The target was a bacterial DUF3870 domain-containing protein.

Target sequence: MEYGKDTIFITGVAKPAKDDPIASIYDVFFISLIVDKNTDRIVNISCNTASNMTGDFIRSLLIDRNMAEDLGAMEGEIRSRFFGLVQKALIVSLKDAYNRYMMVKKNK

Starting nanobody, numbered sequentially rather than by an antibody scheme: QVQLVESGGGVVQPGRSLRLSCAASGSTDDIIFSGWYRQAPGKQRELVASIVIATGSTNYADSVKGRFTISRDNSKNTMYLQMNSLKPEDTAVYYCYASVLGDEVTTYDDDNDYWGQGTQVTVSS

The two are predicted to dock like this:
């Protein structure tokens, strides 16, 4: 797949609140988004999930959503349809990605 | 820290209207979107309506489209849900909800979401 020149790559991260200085066993959740800057549409999504099935389902909830306008709706879909162990991490990482995306948009 | 206080719930007959209010106080400048969830007895909490602060964009659950309207009074940090043509299926506890994102490290043990205590809406014949 080739991505057009108007697309950008944005990540979001969610970490455990109790940081350990030895840091050898932390479950950090990453969401990676490819977003078209002109339309704000989510073109593609990847997460560090345990299975392809989990990743495919998460993608099905978020693909083609408007990154600037649909945050509440996306969270609602996750809360109602994704009952995986990383539900909260997914929501937090998505909000983190939203913040980065909106900062990029503001600087342009 | 955000505090949310709902009001406006009650018991009404089908076909009538109610308006819910949600007053926000505290660090309200950090709110990125807010909205209304509802939870009927024995059911999961579900999103009813939301509004993105930066864009003013609104989203609605399919079950309430055309009947409910979310709005916000920026000068009062107050959000409203106008509920028209109420049906028995709308009976639930309605929760005001605000999502914040600060500058600190994003952690999933610390939920940056704030909820009101809920207001009961009962629609019965």
């Amino acid at each position: 797949m080739e991505y057009g020149k108007d697309t950008i790559f944005i990540t979001g991260v969610a970490k455990p609140a109790k940081d350990d200085p030895i840091a050898s066993i932390y479950d950090v959740f990453f969401i990676s988004l490819i977003v078209d800057k002109n339309t704000d549409r989510i073109v593609n999504i990847s997460c560090n999930t345990a299975s392809n099935m989990t990743g495919d389902f998460i993608r099905s909830l978020l693909i083609d959503r408007n990154m600037a306008e649909d945050l509440g709706a996306m969270e609602g879909e996750i809360r109602s349809r994704f009952f995986g162990l990383v539900q909260k991490a997914l929501i937090v990482s998505l909000k983190d990605a939203y913040n980065r995306y909106m900062m990029v948009k503001k600087n342009k | 820290q955000v505090q949310l206080v709902e009001s406006g719930g009650g018991v009404v007959q089908p076909g009538r209207s109610l308006r819910l209010s949600c007053a926000a106080s505290g660090s309200t400048d950090d709110i990125i979107f807010s909205g209304w969830y509802r939870q009927a007895p024995g059911k999961q909490r579900e999103l009813v309506a939301s509004i993105v602060i930066a864009t003013g964009s609104t989203n609605y659950a399919d079950s309430v489209k055309g009947r409910f309207t979310i709005s916000r009074d920026n000068s009062k940090n107050t959000m409203y849900l106008q509920m028209n043509s109420l049906k028995p299926e709308d009976t639930a506890v309605y929760y005001c909800y605000a999502s914040v994102l600060g500058d600190e490290v994003t952690t999933y043990d610390d939920d940056n979401d704030y909820w009101g205590q809920g207001t009961q809406v009962t629609v019965s014949s």

All structures and outcomes here are computer predictions of binding, not measurements.

The first round made T107→Y in the nanobody's CDR3, an edit predicted to strengthen binding. The model had been unable to place the starting nanobody reliably, but now the tyrosine lay against K15 and P16 in a target loop. A broad ring can cover proline and the hydrocarbon part of lysine, which may have given CDR3 a foothold. This became the working design.

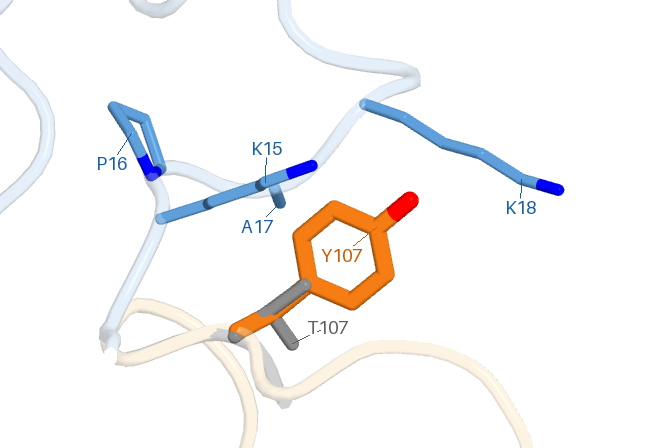
T107→Y beside target K15, P16, A17 and K18, with the old side chain gray, the new one orange and the target's residues blue. Here and below, any dashes link polar atoms that lie close in one sampled model; the description keeps to bonds found in a majority of the models.

Next came I32→L/V105→G, in CDR1 and CDR3, and the result was expected to be a much stronger binder. Leucine met the same target residues as isoleucine: L71, K95 and Y98. Glycine gave up valine's faint contact with target K15, while neighboring binder T106 gained a hydrogen bond to the backbone of target V13. A better leucine fit or a more flexible CDR3 could have been responsible. Both edits entered the working design.

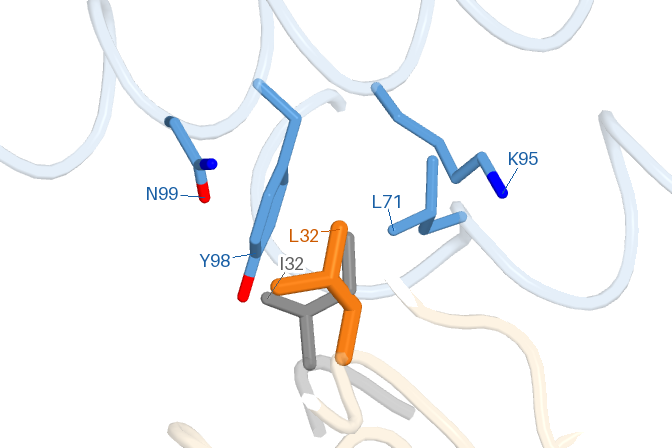
I32→L among target L71, K95, Y98 and N99.

V52→T, in CDR2, left the nanobody far less likely to bind, by the model. Valine had lightly brushed target A68, E69, L71, G72 and Y98, whereas threonine hydrogen-bonded to the E69 backbone. The two side chains are similar in size, so the new bond may not have repaid the cost of putting a hydroxyl in largely nonpolar surroundings. Valine stayed.

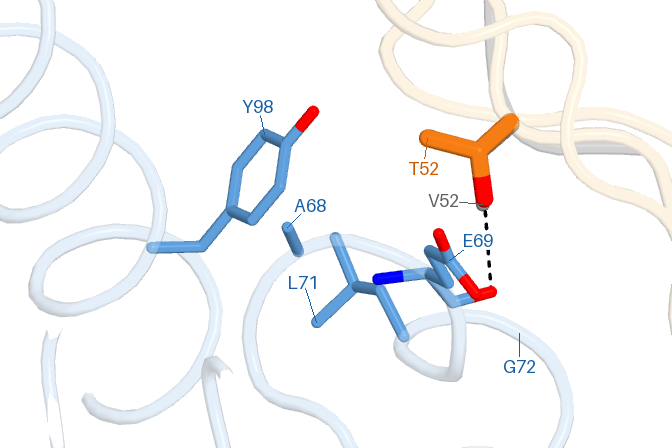
V52→T near target A68, E69, L71, G72 and Y98.

The combination S50→N/S57→D/D113→R was predicted to weaken binding greatly and was discarded. No reliable complex emerged. In the working design, CDR2's S50 grazed target G72 and A73, its S57 rested on target E69, and CDR3's D113 formed a salt bridge with target R79. The edits would have set acid beside acid and base beside base, making repulsion a plausible cause.

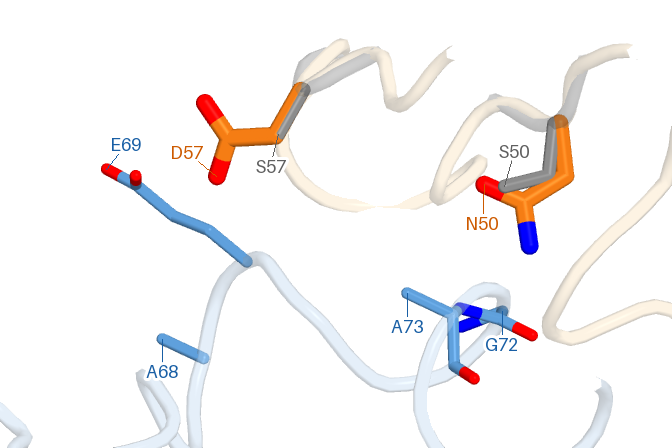
S57→D and S50→N near target A68, E69, G72 and A73, with the variant laid onto the earlier design's pose.

With T55→Y/E104→K, in CDR2 and CDR3, the nanobody was expected to be a weaker binder. Tyrosine pressed against target A68, E69 and M102, which threonine had only skimmed. Lysine lost glutamate's slight contact with target K18, and binder T106 lost its hydrogen bond to target V13. Fuller contact in one place may have been outweighed by disturbance in another. Neither edit was kept.

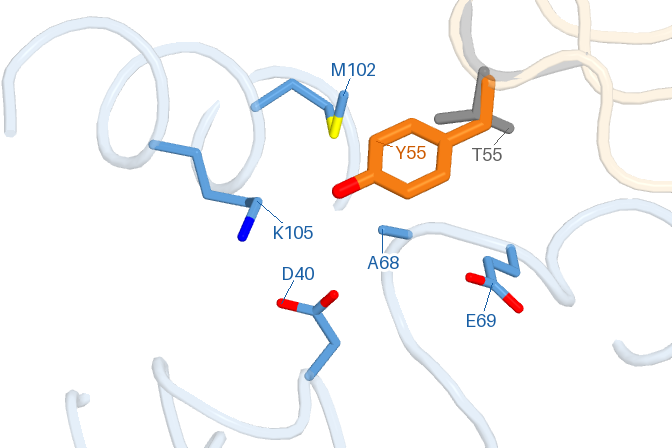
T55→Y near target A68, E69 and M102.

S57→A left predicted binding essentially unchanged. Alanine sat against target E69 as serine had, suggesting that the hydroxyl contributed little in this design. Binder D113 also picked up a salt bridge with target K95 while nearing the like charge of target E75. That arrangement had appeared in poorer variants too, so it was little guide to the outcome. The working design retained serine.

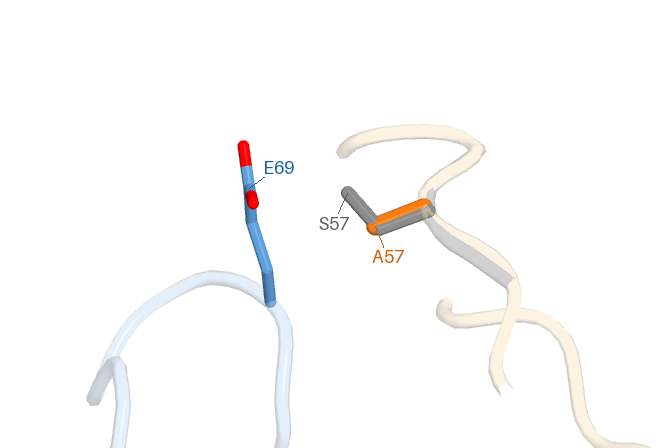
S57→A beside target E69.

The model judged F33→Q/S57→N far less likely to bind. In CDR1, phenylalanine had covered target L71, G72 and E75. Glutamine still touched the first two and hydrogen-bonded to E75, while asparagine added a hydrogen bond to the target's E69 backbone. These bonds may have been poor substitutes for an aromatic face against the helix, although the edits could not be judged separately. Both were dropped.

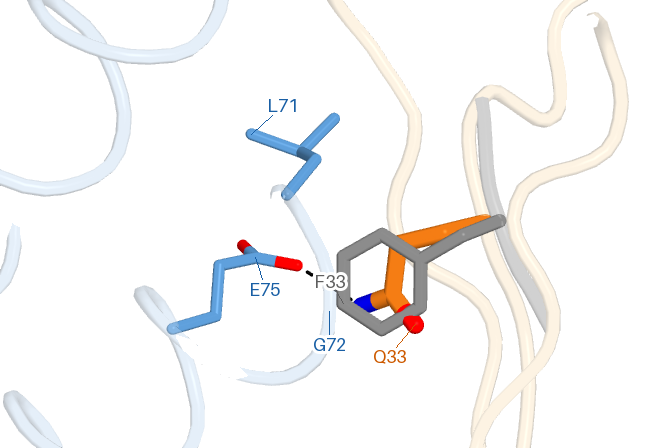
F33→Q against target L71, G72 and E75.

A large loss of predicted binding followed N59→T/L101→P/Y107→F. In CDR2, threonine preserved asparagine's contact with target A73, but CDR3 changed considerably. Leucine had lain against target K95 and D96, whereas proline only grazed target N99. Phenylalanine made a backbone hydrogen bond with target K15 in place of tyrosine's contacts with K15, A17 and K18, and binder T106 lost its hold. Proline's rigid backbone may have reshaped the loop. The variant was set aside.

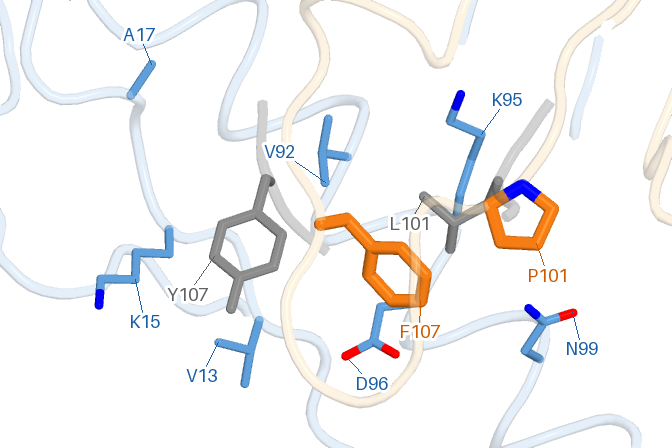
Y107→F and L101→P with target K15, A17, K95, D96 and N99.

T55→N/Y97→V/D109→N was expected to give a much weaker binder, and it was not adopted. The model could not settle on a complex. Binder T55 had made only light contacts, but Y97, at the base of CDR3, had hydrogen-bonded to target E75 and R79. Binder D109 had touched target P16 and A17, with a backbone hydrogen bond to P16. Valine could supply neither tyrosine's reach nor its hydroxyl, making it one likely contributor.

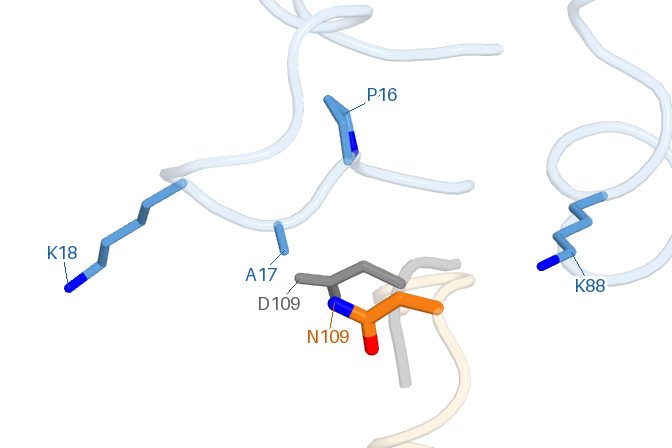
D109→N near target P16, A17, K18 and K88.

The pair V52→N/T106→Y was predicted to weaken binding severely, leaving no dependable placement. Asparagine put a polar group at the site where threonine had fared poorly. Tyrosine replaced the compact CDR3 residue that had hydrogen-bonded to the backbones of target V13 and K15 and touched target D96. Misplaced polarity, crowding or both could explain the loss, and the working design stood.

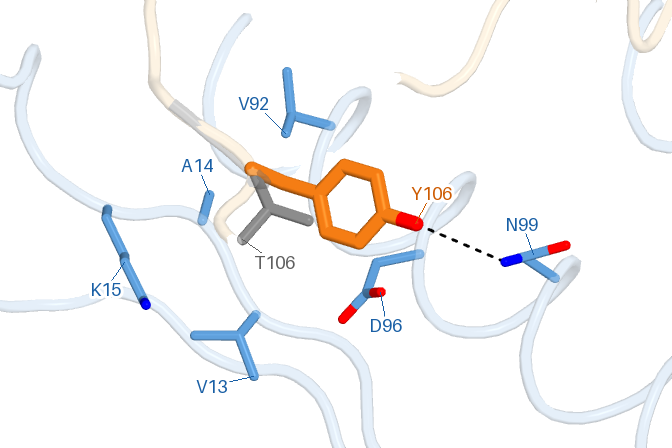
T106→Y near target V13, A14, K15 and D96.

On its own, D113→I made the nanobody much less likely to bind, by the model. Isoleucine could not form aspartate's salt bridge with target R79, and the complex became uncertain. Together with the earlier arginine variant, this suggested that the position needed a negative charge. Aspartate was retained.

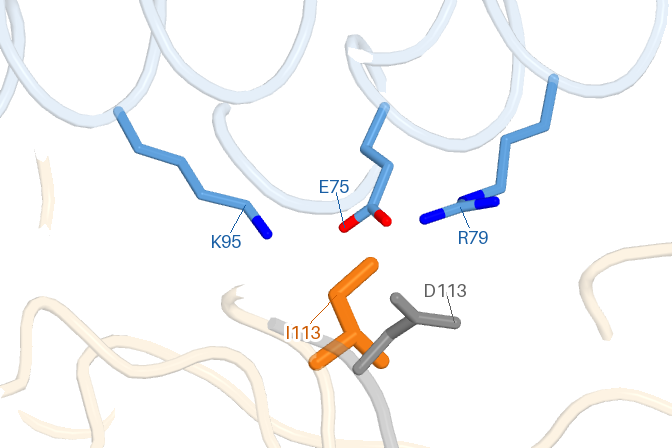
D113→I near target E75, R79 and K95.

For S57→N/V100→D/Y108→F, the prediction was much weaker binding. Asparagine again bonded to the target's E69 backbone, and aspartate preserved valine's backbone hydrogen bond to target K95. Tyrosine 108 in CDR3 had spanned target A14, K15, P16, K88, A89 and V92, but phenylalanine reached only K15, P16 and A89. Binder T106 also lost contacts. A new salt bridge from binder D110 to target K88 apparently could not offset the looser fit, and none of the edits was kept.

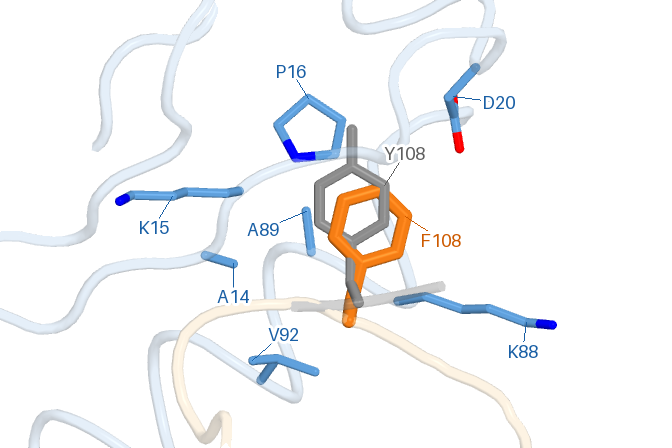
Y108→F among target A14, K15, P16, K88, A89 and V92.

After T106→V, the nanobody was about as likely to bind as before, by the model. Valine lost threonine's hydrogen bond to target V13 but nestled against target V13, A14, K15 and D96, preserving the backbone bond with K15. A compact shape and a well-placed backbone seemed to matter more here than the hydroxyl. Threonine remained in the working design.

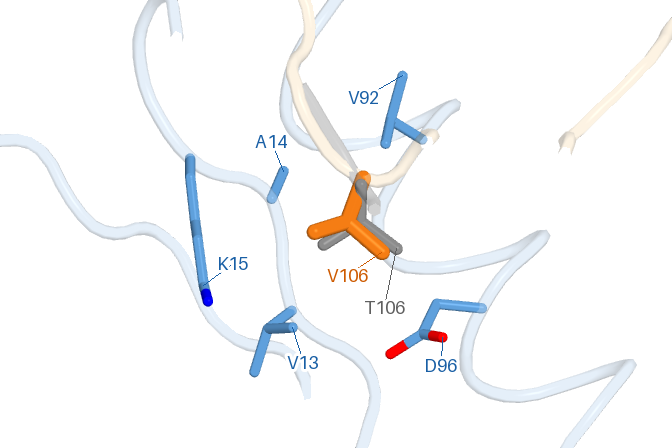
T106→V against target V13, A14, K15 and D96.

V52→Y was expected to produce a far weaker binder and was rejected. Valine's light contacts around target L71 and Y98 might have suggested room to spare, yet with tyrosine the model found no convincing complex. The ring was probably too large. Taken with threonine and asparagine, it pointed to a site suited to a small, nonpolar side chain.

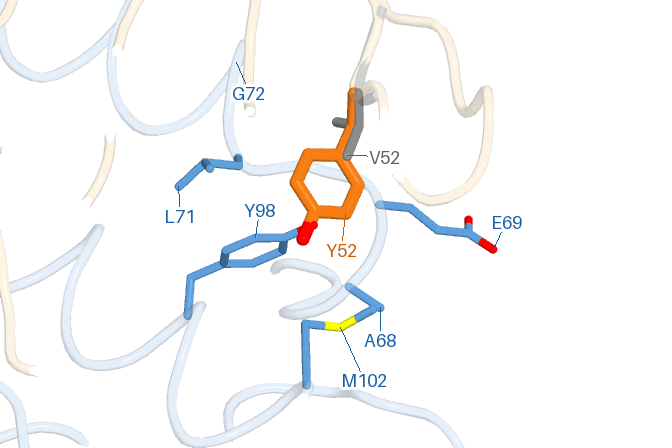
V52→Y near target A68, E69, L71, G72 and Y98, with the variant laid onto the earlier design's pose.

Binding was predicted to weaken sharply with F33→Y/N59→S/L101→D. Tyrosine kept phenylalanine's contacts, reached target K95 and hydrogen-bonded to target E75, while binder S99 lost its own bond to E75. Serine only brushed target A73, where asparagine had rested. Aspartate exchanged leucine's contacts with target K95 and D96 for a hydrogen bond to target N99. Competition for E75 or an acid near D96 may have hurt. The working design was left as it was.

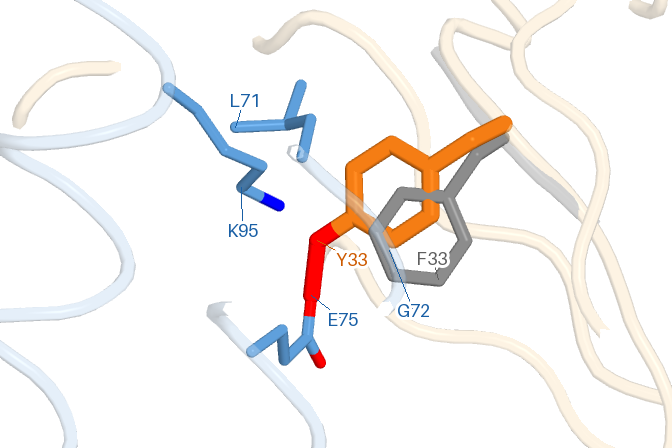
F33→Y against target L71, G72, E75 and K95.

S50→D/Y97→F also came out far less likely to bind in the model, which could not position it with confidence. Aspartate introduced a charge where serine had skimmed target G72 and A73. Phenylalanine kept the ring but lacked the hydroxyl for tyrosine's hydrogen bonds to target E75 and R79. Either change could have been costly, and neither went forward.

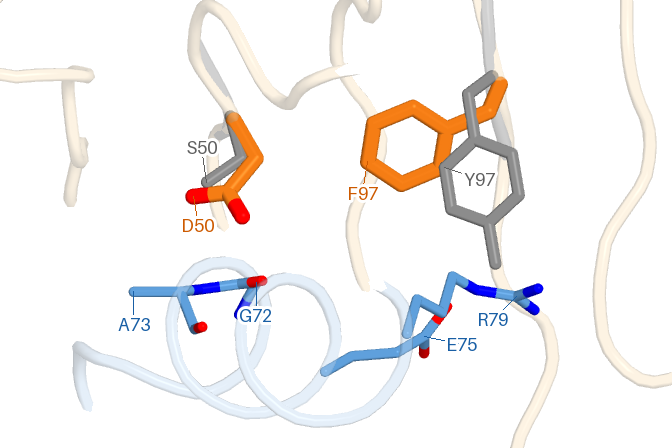
S50→D and Y97→F near target G72, A73, E75 and R79, with the variant laid onto the earlier design's pose.

The nanobody carrying S34→T/G105→K/Y108→R was expected to be a stronger binder. Position 34, in CDR1, made no lasting target contact before or after. Unlike glycine, lysine engaged the target, forming a salt bridge with D96 and a backbone hydrogen bond with K15, despite lying near the positive R100. Arginine left tyrosine's broad patch to touch target A17 and pair with target D19.

CDR3 appeared to have shifted by one residue: binder Y107 took over much of Y108's former site, and T106 lost its contacts. The gain may have come from adding complementary charges while keeping that patch covered, though no edit was tested alone. All three joined the working design.

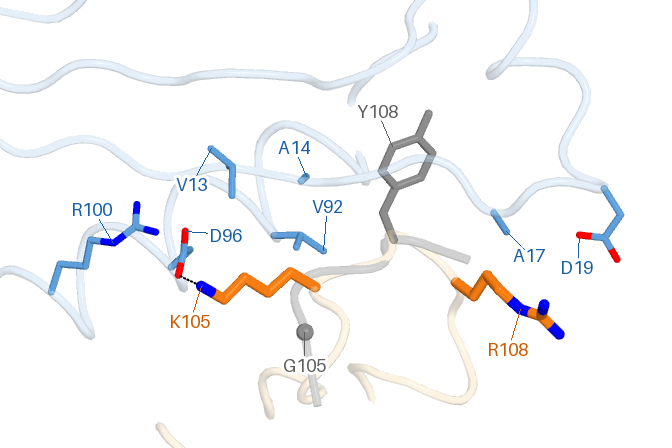
Y108→R and G105→K with target A17, D19, D96 and R100.

L32→P/Y97→L was predicted to weaken binding drastically, with no trustworthy complex. Proline could have bent CDR1 away from leucine's site on target L71, K95 and Y98. Leucine at 97, like valine and phenylalanine, had no hydroxyl to offer target E75 and R79. The pair was discarded.

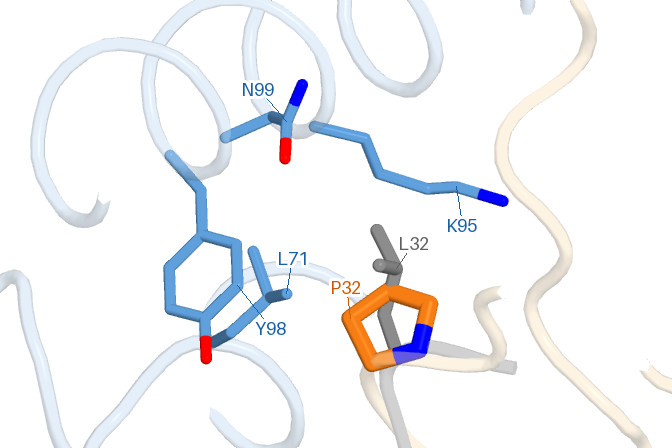
L32→P near target L71, K95, Y98 and N99.

By the model, L32→M/S57→T was less likely to bind. Methionine touched target L71, K95 and Y98 just as leucine had. Threonine stayed against target E69 but lacked the hydrogen bond that serine now made to its backbone, and binder T55 lost contact with target A68. CDR2 may have sat less snugly, though methionine's part was unresolved. These edits were not retained.

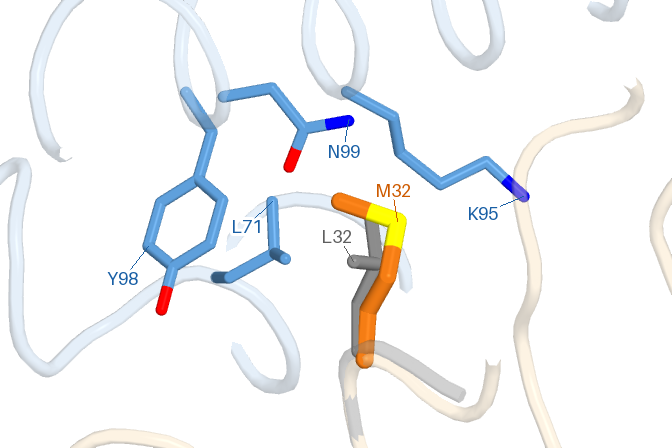
L32→M among target L71, K95, Y98 and N99.

The best design overall carried I32→L/S34→T/V105→K/T107→Y/Y108→R relative to the start. It had a confidently modelled interface and was expected to be a much stronger binder.

Final sequence: QVQLVESGGGVVQPGRSLRLSCAASGSTDDILFTGWYRQAPGKQRELVASIVIATGSTNYADSVKGRFTISRDNSKNTMYLQMNSLKPEDTAVYYCYASVLGDEKTYRDDDNDYWGQGTQVTVSS

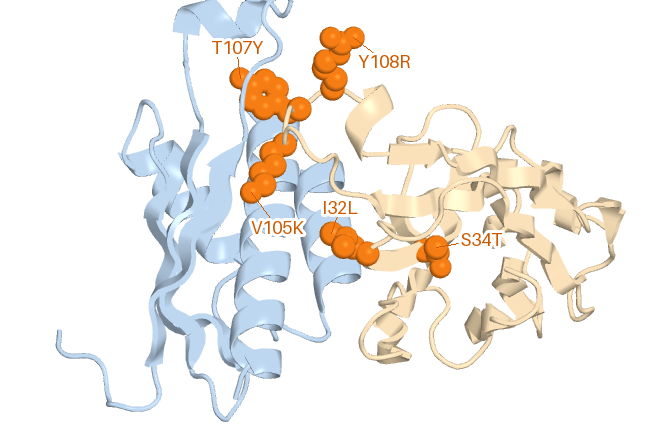
The whole final complex, with the target pale blue, the binder pale orange and the side chains that differ from the start as orange spheres.

Against the target's helices, the predictions favored hydrophobic side chains of the right size: binder L32 on target L71, K95 and Y98, F33 on target L71, G72 and E75, and L101 on target K95 and D96. In CDR2 they favored a small, nonpolar valine at 52 and serine or alanine at 57. The charged patch of target E75, R79 and K95 was best met by an acid at binder 113, with hydroxyl-bearing Y97 and S99 alongside.

Along the target's strand and loop from A14 to D19, the predictions favored a CDR3 that paired its backbone with K15 and laid a tyrosine across A14, P16, A89 and V92. Complementary charges surrounded it, with binder K105 facing target D96, R108 facing target D19 and D109 facing target K88.

The clearest things to avoid, by the model, were polarity or bulk at binder 52 and loss of the acid at 113. Replacing Y97 or putting proline at 32 or 101 also looked unfavorable, though these were tested only alongside other edits. An added hydrogen bond did not by itself signal stronger predicted binding, especially when it displaced a nonpolar contact.